An antibody against this site on YbeY, an endoribonuclease from Gammaproteobacteria, faces a chemically mixed surface. Acidic and basic side chains lie close together on helices and loops, among histidines and patches of hydrophobic residues, so the binder has to match charge and shape at once.

Target sequence: MDLQWQVTSRADCPSDDSIRRWAAAALLTDTADPESEVVTIRIVDEEEMLQANGEFRGKHKATNVLSFPADLPAEIELEYLGDILICAPVVQSELRLQRKSVDAHWSHMVIHGMLHLQGYDHIDEQQAGIMEGLETQILARLGFPDPYCSDLTVSVTAVHTTDEVKQS

Starting antibody Fv: VH: QVQLQQPGAELVKPGASVKLSCKASGYTFASSDMNWVKQRPGQGLEWIGNIDPLLGYTNYNEKFKRKATLTVDTSSSTAYMQLSSLTSDDSAVYYCVRELQWDDTIRYWGQGTLVTVSA VL: DIVMTQAAPSVSVTPGESVSISCRSSKSLVNKYGRILLYWFLQRPGQSPQLLIYRASNRLSGVPDRFSGSGSGTAFTLRISRVEAEDVGVYYCLQERQEPPTFGAGTKLELK

Co-folded model of the target and the binder:
Amino acid sequence: MDLQWQVTSRADCPSDDSIRRWAAAALLTDTADPESEVVTIRIVDEEEMLQANGEFRGKHKATNVLSFPADLPAEIELEYLGDILICAPVVQSELRLQRKSVDAHWSHMVIHGMLHLQGYDHIDEQQAGIMEGLETQILARLGFPDPYCSDLTVSVTAVHTTDEVKQS
Amino acid sequence: QVQLQQPGAELVKPGASVKLSCKASGYTFASSDMNWVKQRPGQGLEWIGNIDPLLGYTNYNEKFKRKATLTVDTSSSTAYMQLSSLTSDDSAVYYCVRELQWDDTIRYWGQGTLVTVSA
Amino acid sequence: DIVMTQAAPSVSVTPGESVSISCRSSKSLVNKYGRILLYWFLQRPGQSPQLLIYRASNRLSGVPDRFSGSGSGTAFTLRISRVEAEDVGVYYCLQERQEPPTFGAGTKLELK
Repeated sequence: MDLQWQVTSRADCPSDDSIRRWAAAALLTDTADPESEVVTIRIVDEEEMLQANGEFRGKHKATNVLSFPADLPAEIELEYLGDILICAPVVQSELRLQRKSVDAHWSHMVIHGMLHLQGYDHIDEQQAGIMEGLETQILARLGFPDPYCSDLTVSVTAVHTTDEVKQS
Repeated sequence: QVQLQQPGAELVKPGASVKLSCKASGYTFASSDMNWVKQRPGQGLEWIGNIDPLLGYTNYNEKFKRKATLTVDTSSSTAYMQLSSLTSDDSAVYYCVRELQWDDTIRYWGQGTLVTVSA
Repeated sequence: DIVMTQAAPSVSVTPGESVSISCRSSKSLVNKYGRILLYWFLQRPGQSPQLLIYRASNRLSGVPDRFSGSGSGTAFTLRISRVEAEDVGVYYCLQERQEPPTFGAGTKLELK
């Protein structure tokens, strides 16, 4: 997989090597030519994200992650998956307010974006169950807890429950 | 199961204010924006605005910017909308509507609160 | 603001037959990435609205396949085949291409 790494944010973000490992872990299909898989990940500030979210989803706000799947003609031999924008200031605010580990939350943003580029969505409960299950499995293989657990007091306990999405 | 519980009705006098509540359950309250929508009897739907319950940002339809104030109480998983300076034009059903966490599409609707402004 | 027009305030259909509901926008609802930010809702009598179709043509899980959405740009159609009694209600289109999001005035579906 060929990762195009871009950073325009002044806020803290993980290393290039970390982002590459997390993106690679989220790639679900083997290709005949692994070097043909191309993804752009751009780490941005709130102003750039607000503009992008306004254009892509019609929302006047900065969000944590956006994915822009590529729709290239079949005759193009490069398998460009698309672009992922991650707003570092928003992600850092979420870390503080939800008391999540830096690497766990950042890897979740990358994995989420990568699954969107591969056609996954969670517009309804059935789609959400499939996509969030894949996210949790990939995060677990990387050694991270379940991001959808609501128990803020113990991360290990959060790995054993998923109650907010289904029960409450 | 996502649930948004709203009071069924509020009877108020012209010129007063009312604060409508929307108690959320079945999901992490802070994970998605809460929207409010007005429906007058026999008329269409109007978006009032939304609030980010984690970061506190609000965004309003310009038409309602001087009418509505959106707040949240994260400890009780409750969103609020205050309507000020009520007139008969404010008589309507008001819905709270949760967005999906990642898509921001309005998806889960409360049952609505009927506000009646009577002289 | 983008104006959403549903020209027919109501339609009547014989159970088992098909009906189409039209929606037009004053501006294109297609963004520069090709995404169509048009949504269809059904409000059954005494209920709150529910989402049926997202991004012009995609059914939510659990929505019967007799519902289909089509269109692009400024003209959109919701088609309901083999209409059943549970389909009675008011159908609204919504755009989220530009804030404020705006709804059509609604089209009421009635059975003959």

All structures and binding effects described here come from computation, and none has been measured. Residues are numbered sequentially along each chain, not by an antibody scheme. Each mutant is compared with the parent sequence, the best design up to that point.

Heavy-chain A30→T alters a CDR-H1 residue with no steady target contact. Predicted affinity stays about level with the parent sequence. The pose shifts, but threonine finds no lasting partner either, which probably explains the indifference. Alanine stays.

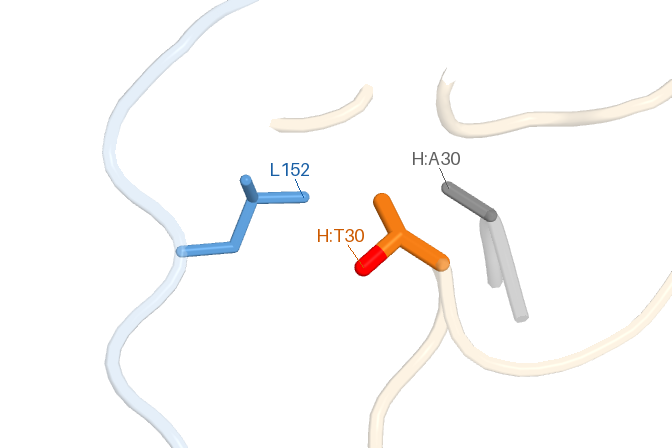
Heavy-chain A30→T near target L152, with the old side chain gray, the new one orange and target residues blue. Here and below, any dashes link polar atoms that lie close in one sampled model; only those that persist from model to model count as bonds in the text.

Heavy-chain R107→G removes a CDR-H3 side chain that forms a salt bridge with target E125. The model expects binding to fall sharply. Glycine makes no steady contact, the pose moves, and heavy-chain W102 loses target H108, M109 and Y148 while picking up H116. Both the missing charge and a more flexible loop may contribute. Arginine stays.

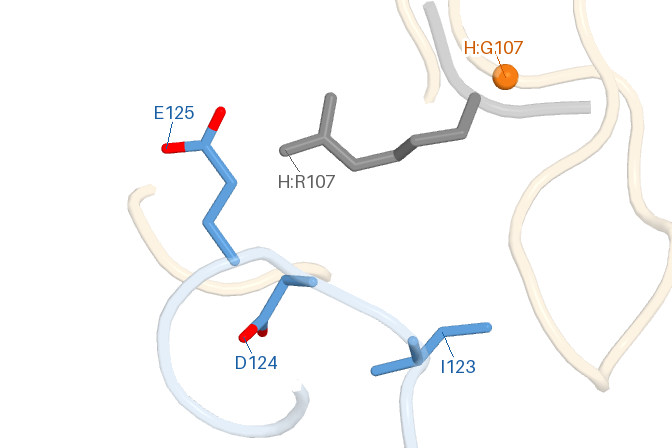
Heavy-chain R107→G with target I123, D124 and E125.

Heavy-chain D103→S replaces a CDR-H3 aspartate that rests against target I123, close to the like charge of target D121. Our model estimates that this boosts binding. Serine keeps the I123 contact and hydrogen-bonds through its backbone to target R57. In the shifted pose, heavy-chain D52 gains a salt bridge to target K61, although W102 on the same chain gives up some contacts. Relief of charge repulsion is a likely cause, and the mutant becomes the parent sequence.

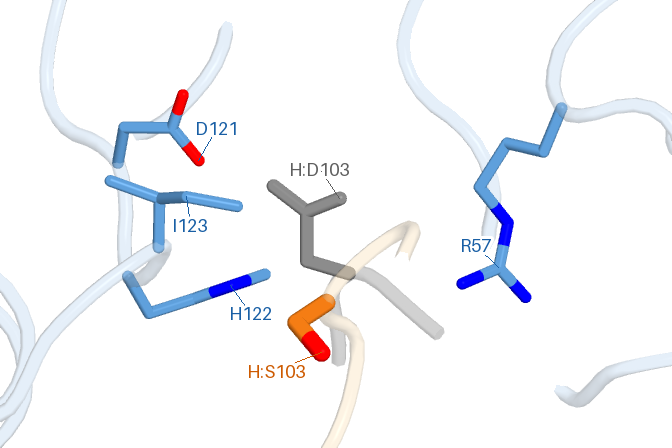
Heavy-chain D103→S with target R57, D121, H122 and I123.

Heavy-chain L100→T changes a CDR-H3 leucine that now lies against target D124. The target is predicted to be bound better than by the parent sequence. Threonine touches target I123 instead, and the pose adjusts: heavy-chain W102 recovers its contact with target M109 and its hydrogen bond to Y148, while light-chain E96 loses a salt bridge to target K59. A smaller, partly polar residue may suit this acidic edge and let the loop settle. The mutation is carried forward alongside D103→S.

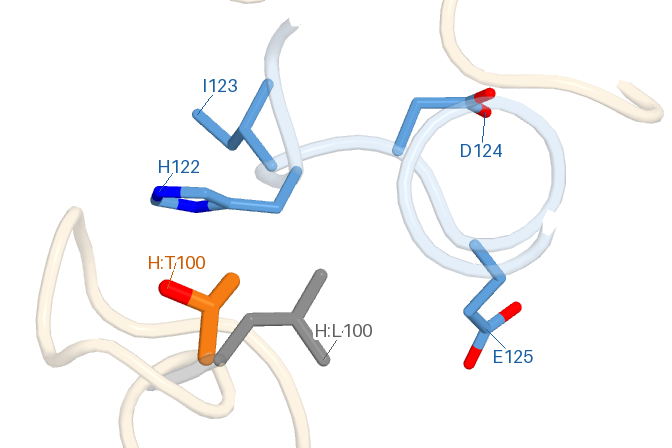
Heavy-chain L100→T with target H122, I123, D124 and E125.

Heavy-chain T28→N falls at a CDR-H1 position without a steady partner on the target. The computed affinity roughly equals that of the parent sequence. Asparagine reaches target D151, but this peripheral contact seems to add little, and threonine stays.

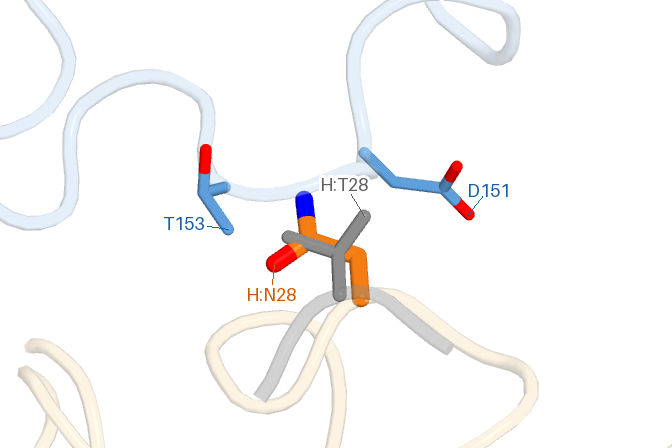
Heavy-chain T28→N with target D151 and T153.

Heavy-chain D33→S takes away a CDR-H1 carboxylate paired with target K61. Predicted affinity is diminished. Serine still hydrogen-bonds to the lysine, but heavy-chain D52 also loses its salt bridge there, and heavy-chain E99 forms one instead. A neutral hydroxyl appears to be a poor substitute for an acid facing K61, so aspartate stays.

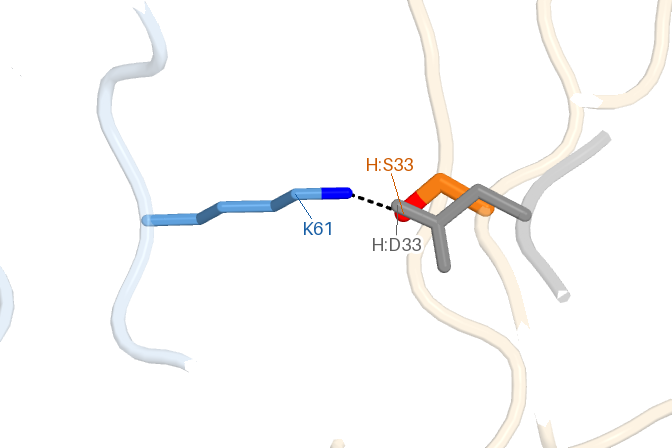
Heavy-chain D33→S with target K61.

Heavy-chain W102→Y swaps the CDR-H3 aromatic that nestles among target V65, H108, M109, H112 and H122, hydrogen-bonding to Y148 and, through its backbone, to R57. The model expects a large drop in binding. Tyrosine touches only target H112, H116 and H122, both hydrogen bonds disappear, and the pose shifts. The smaller ring probably cannot fill the pocket or reproduce the indole's bonding geometry. Tryptophan stays.

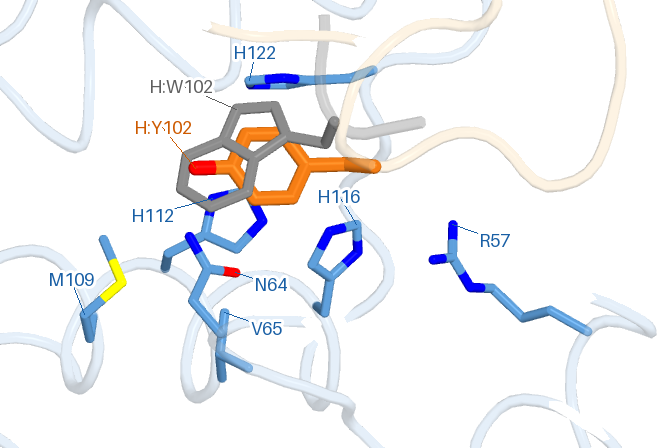
Heavy-chain W102→Y with target R57, N64, V65, M109, H112, H116 and H122.

Heavy-chain S32→A trims a CDR-H1 residue that has no steady target contact. Our model estimates that binding hardly changes. Alanine also stays clear of the target, and the loss of the salt bridge from heavy-chain D104 to target R57 carries no evident cost. Serine stays.

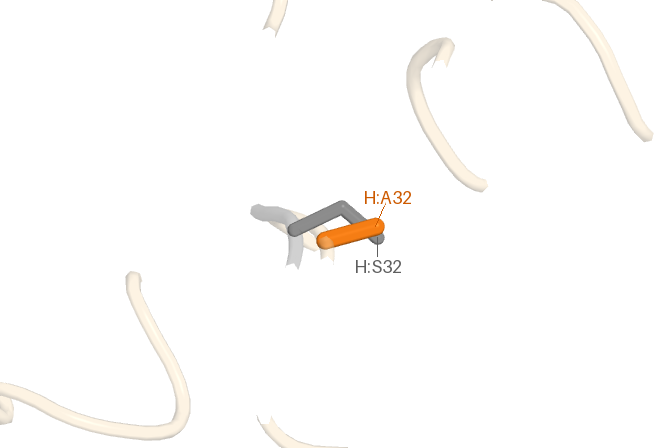
Heavy-chain S32→A, with no target residue close enough to be drawn.

Light-chain L37→Y enlarges a CDR-L1 residue that leans on target R57. The target is predicted to be bound less well than by the parent sequence. Tyrosine keeps that contact and adds a hydrogen bond to the backbone of target F56, but the pose moves, and heavy-chain S103 and Q101 lose their links to target R57 and Y148, respectively. The extra bulk may disturb the seating of CDR-H3. Leucine stays.

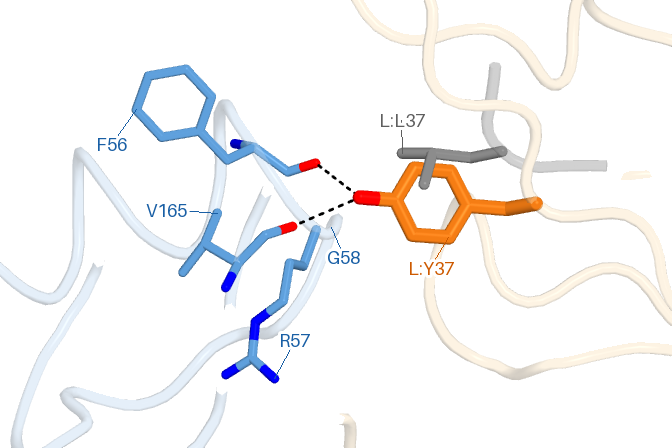
Light-chain L37→Y with target F56, R57, G58 and V165.

Heavy-chain R107→K puts a different base in place of the arginine paired with target E125. The computed affinity about matches that of the parent sequence. Lysine hydrogen-bonds to the backbone of target I123 rather than bridging to E125. A positive charge near this acidic stretch may therefore matter more than the particular salt bridge. With nothing gained, arginine stays.

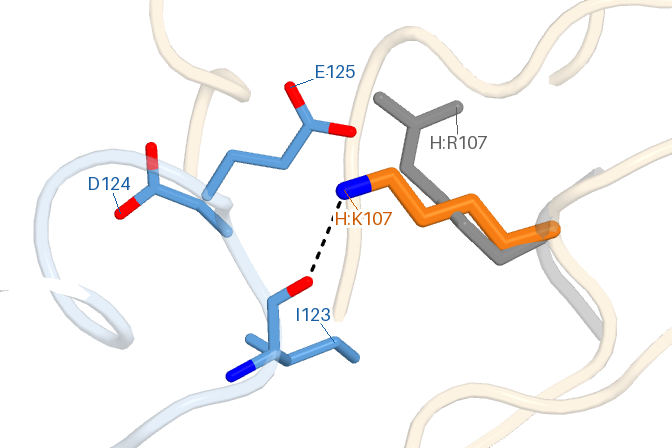
Heavy-chain R107→K with target I123, D124 and E125.

Light-chain R97→M neutralizes a CDR-L3 residue that only grazes target G54, E55 and G58. Predicted affinity is essentially retained. Methionine brushes the same glycines, while light-chain K32 gains a salt bridge to target E55. The position seems too loosely engaged to matter much, and arginine stays.

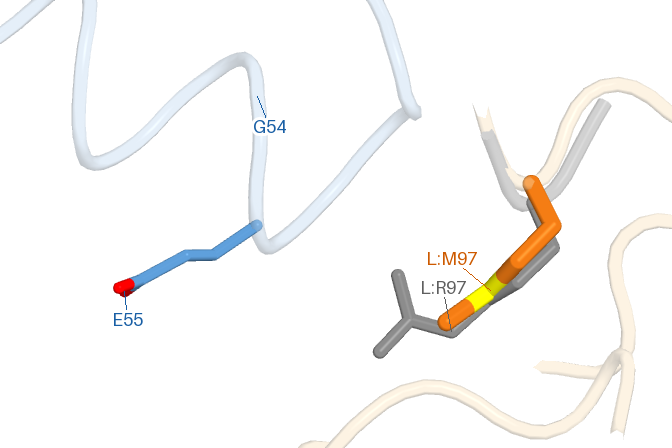
Light-chain R97→M with target G54 and E55.

Heavy-chain D104→G removes a CDR-H3 side chain that forms a salt bridge with target R57, hydrogen-bonds to H122 and touches I123, but also sits near the negative charge of D121. The model expects binding to hold. Glycine makes a backbone hydrogen bond to target K59, and heavy-chain W102 now hydrogen-bonds to target H122. Lost attraction and relieved repulsion may roughly cancel. Aspartate stays.

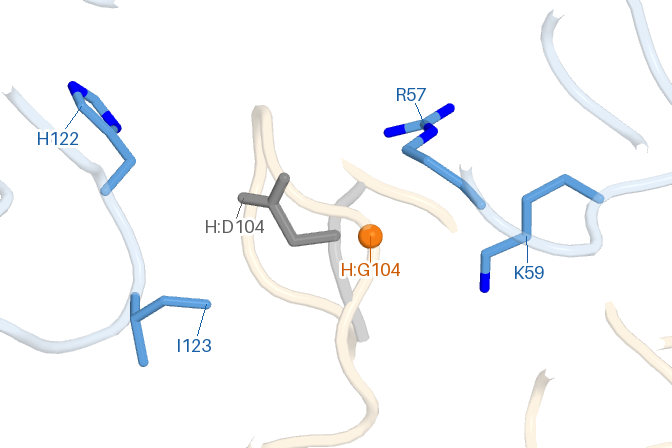
Heavy-chain D104→G with target R57, K59, H122 and I123.

Heavy-chain L54→Y alters a CDR-H2 leucine lying along a target helix at E94, L97 and Q98. Our model estimates that this weakens binding. Tyrosine keeps those contacts and adds hydrogen bonds to Q98 and the backbone of E94, so the contacts do not explain the decline. Leucine stays.

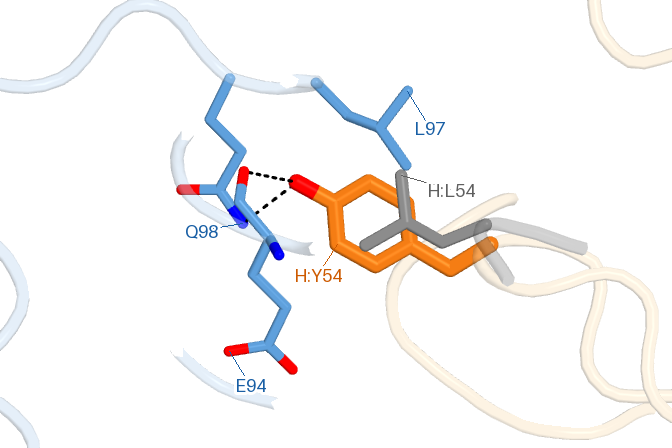
Heavy-chain L54→Y with target E94, L97 and Q98.

Heavy-chain R107→L makes the partner of target E125 hydrophobic. The target is predicted to be bound worse than by the parent sequence. Leucine rests against target D124 and offers no charge to either acid. Since lysine is tolerated while leucine and glycine are not, positive charge is the likely requirement. Arginine stays.

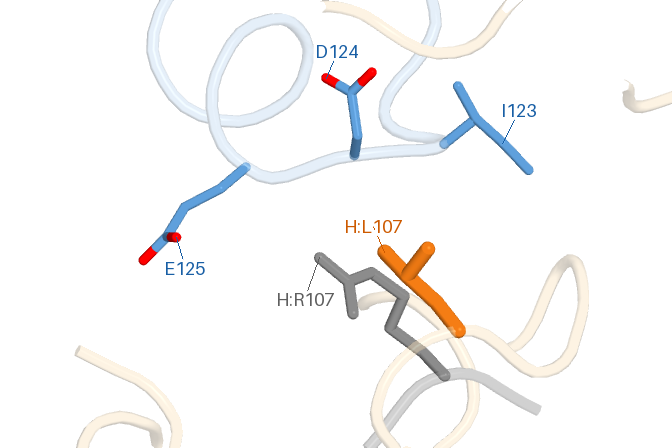
Heavy-chain R107→L with target I123, D124 and E125.

Heavy-chain T28→P stiffens CDR-H1 at a residue with no steady target contact. The computed affinity is about equal to that of the parent sequence. Proline just skims target S150 and, like asparagine, seems too peripheral to make a difference. Threonine stays.

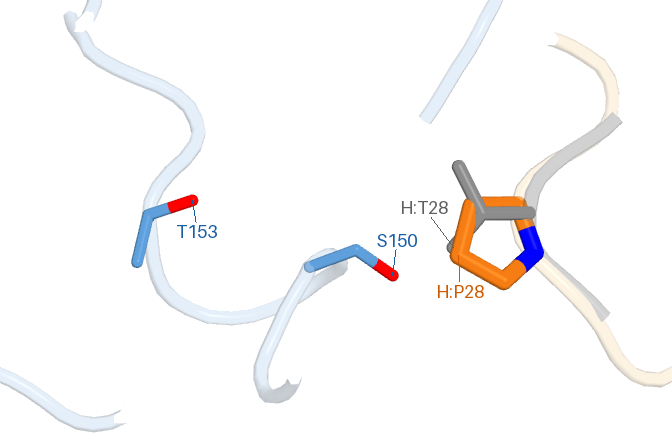
Heavy-chain T28→P with target S150 and T153.

The best design overall carries heavy-chain D103→S and L100→T, with the light chain unchanged. It is predicted to bind better than the starting Fv, and its interface is modelled with confidence.

Final antibody Fv: VH: QVQLQQPGAELVKPGASVKLSCKASGYTFASSDMNWVKQRPGQGLEWIGNIDPLLGYTNYNEKFKRKATLTVDTSSSTAYMQLSSLTSDDSAVYYCVRETQWSDTIRYWGQGTLVTVSA VL: DIVMTQAAPSVSVTPGESVSISCRSSKSLVNKYGRILLYWFLQRPGQSPQLLIYRASNRLSGVPDRFSGSGSGTAFTLRISRVEAEDVGVYYCLQERQEPPTFGAGTKLELK

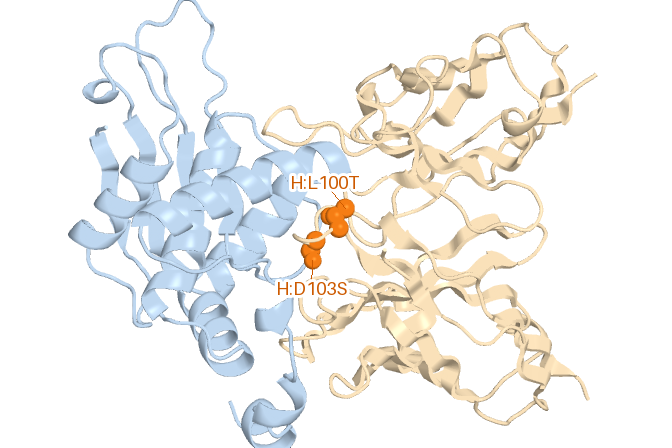
The final complex, with the target pale blue, the binder pale orange and the side chains that differ from the start as orange spheres.

The predictions favor a binder anchored by CDR-H3, with tryptophan at heavy-chain 102 filling the pocket around target V65, H108, M109, H112 and H122. They favor a base at heavy-chain 107 near target D124 and E125, and an acid at heavy-chain 33 facing target K61. Small, neutral, polar residues suit heavy-chain 100 and 103, beside the target's acidic loop. Leucine is preferred to tyrosine at heavy-chain 54 and light-chain 37, even though tyrosine adds hydrogen bonds.

Heavy-chain 28, 30, 32 and 104 and light-chain 97 tolerate the substitutions tried, without predicted gain. The features to avoid are an acid at heavy-chain 103 near target D121, an uncharged residue at heavy-chain 107 or 33, and a smaller ring in place of heavy-chain W102.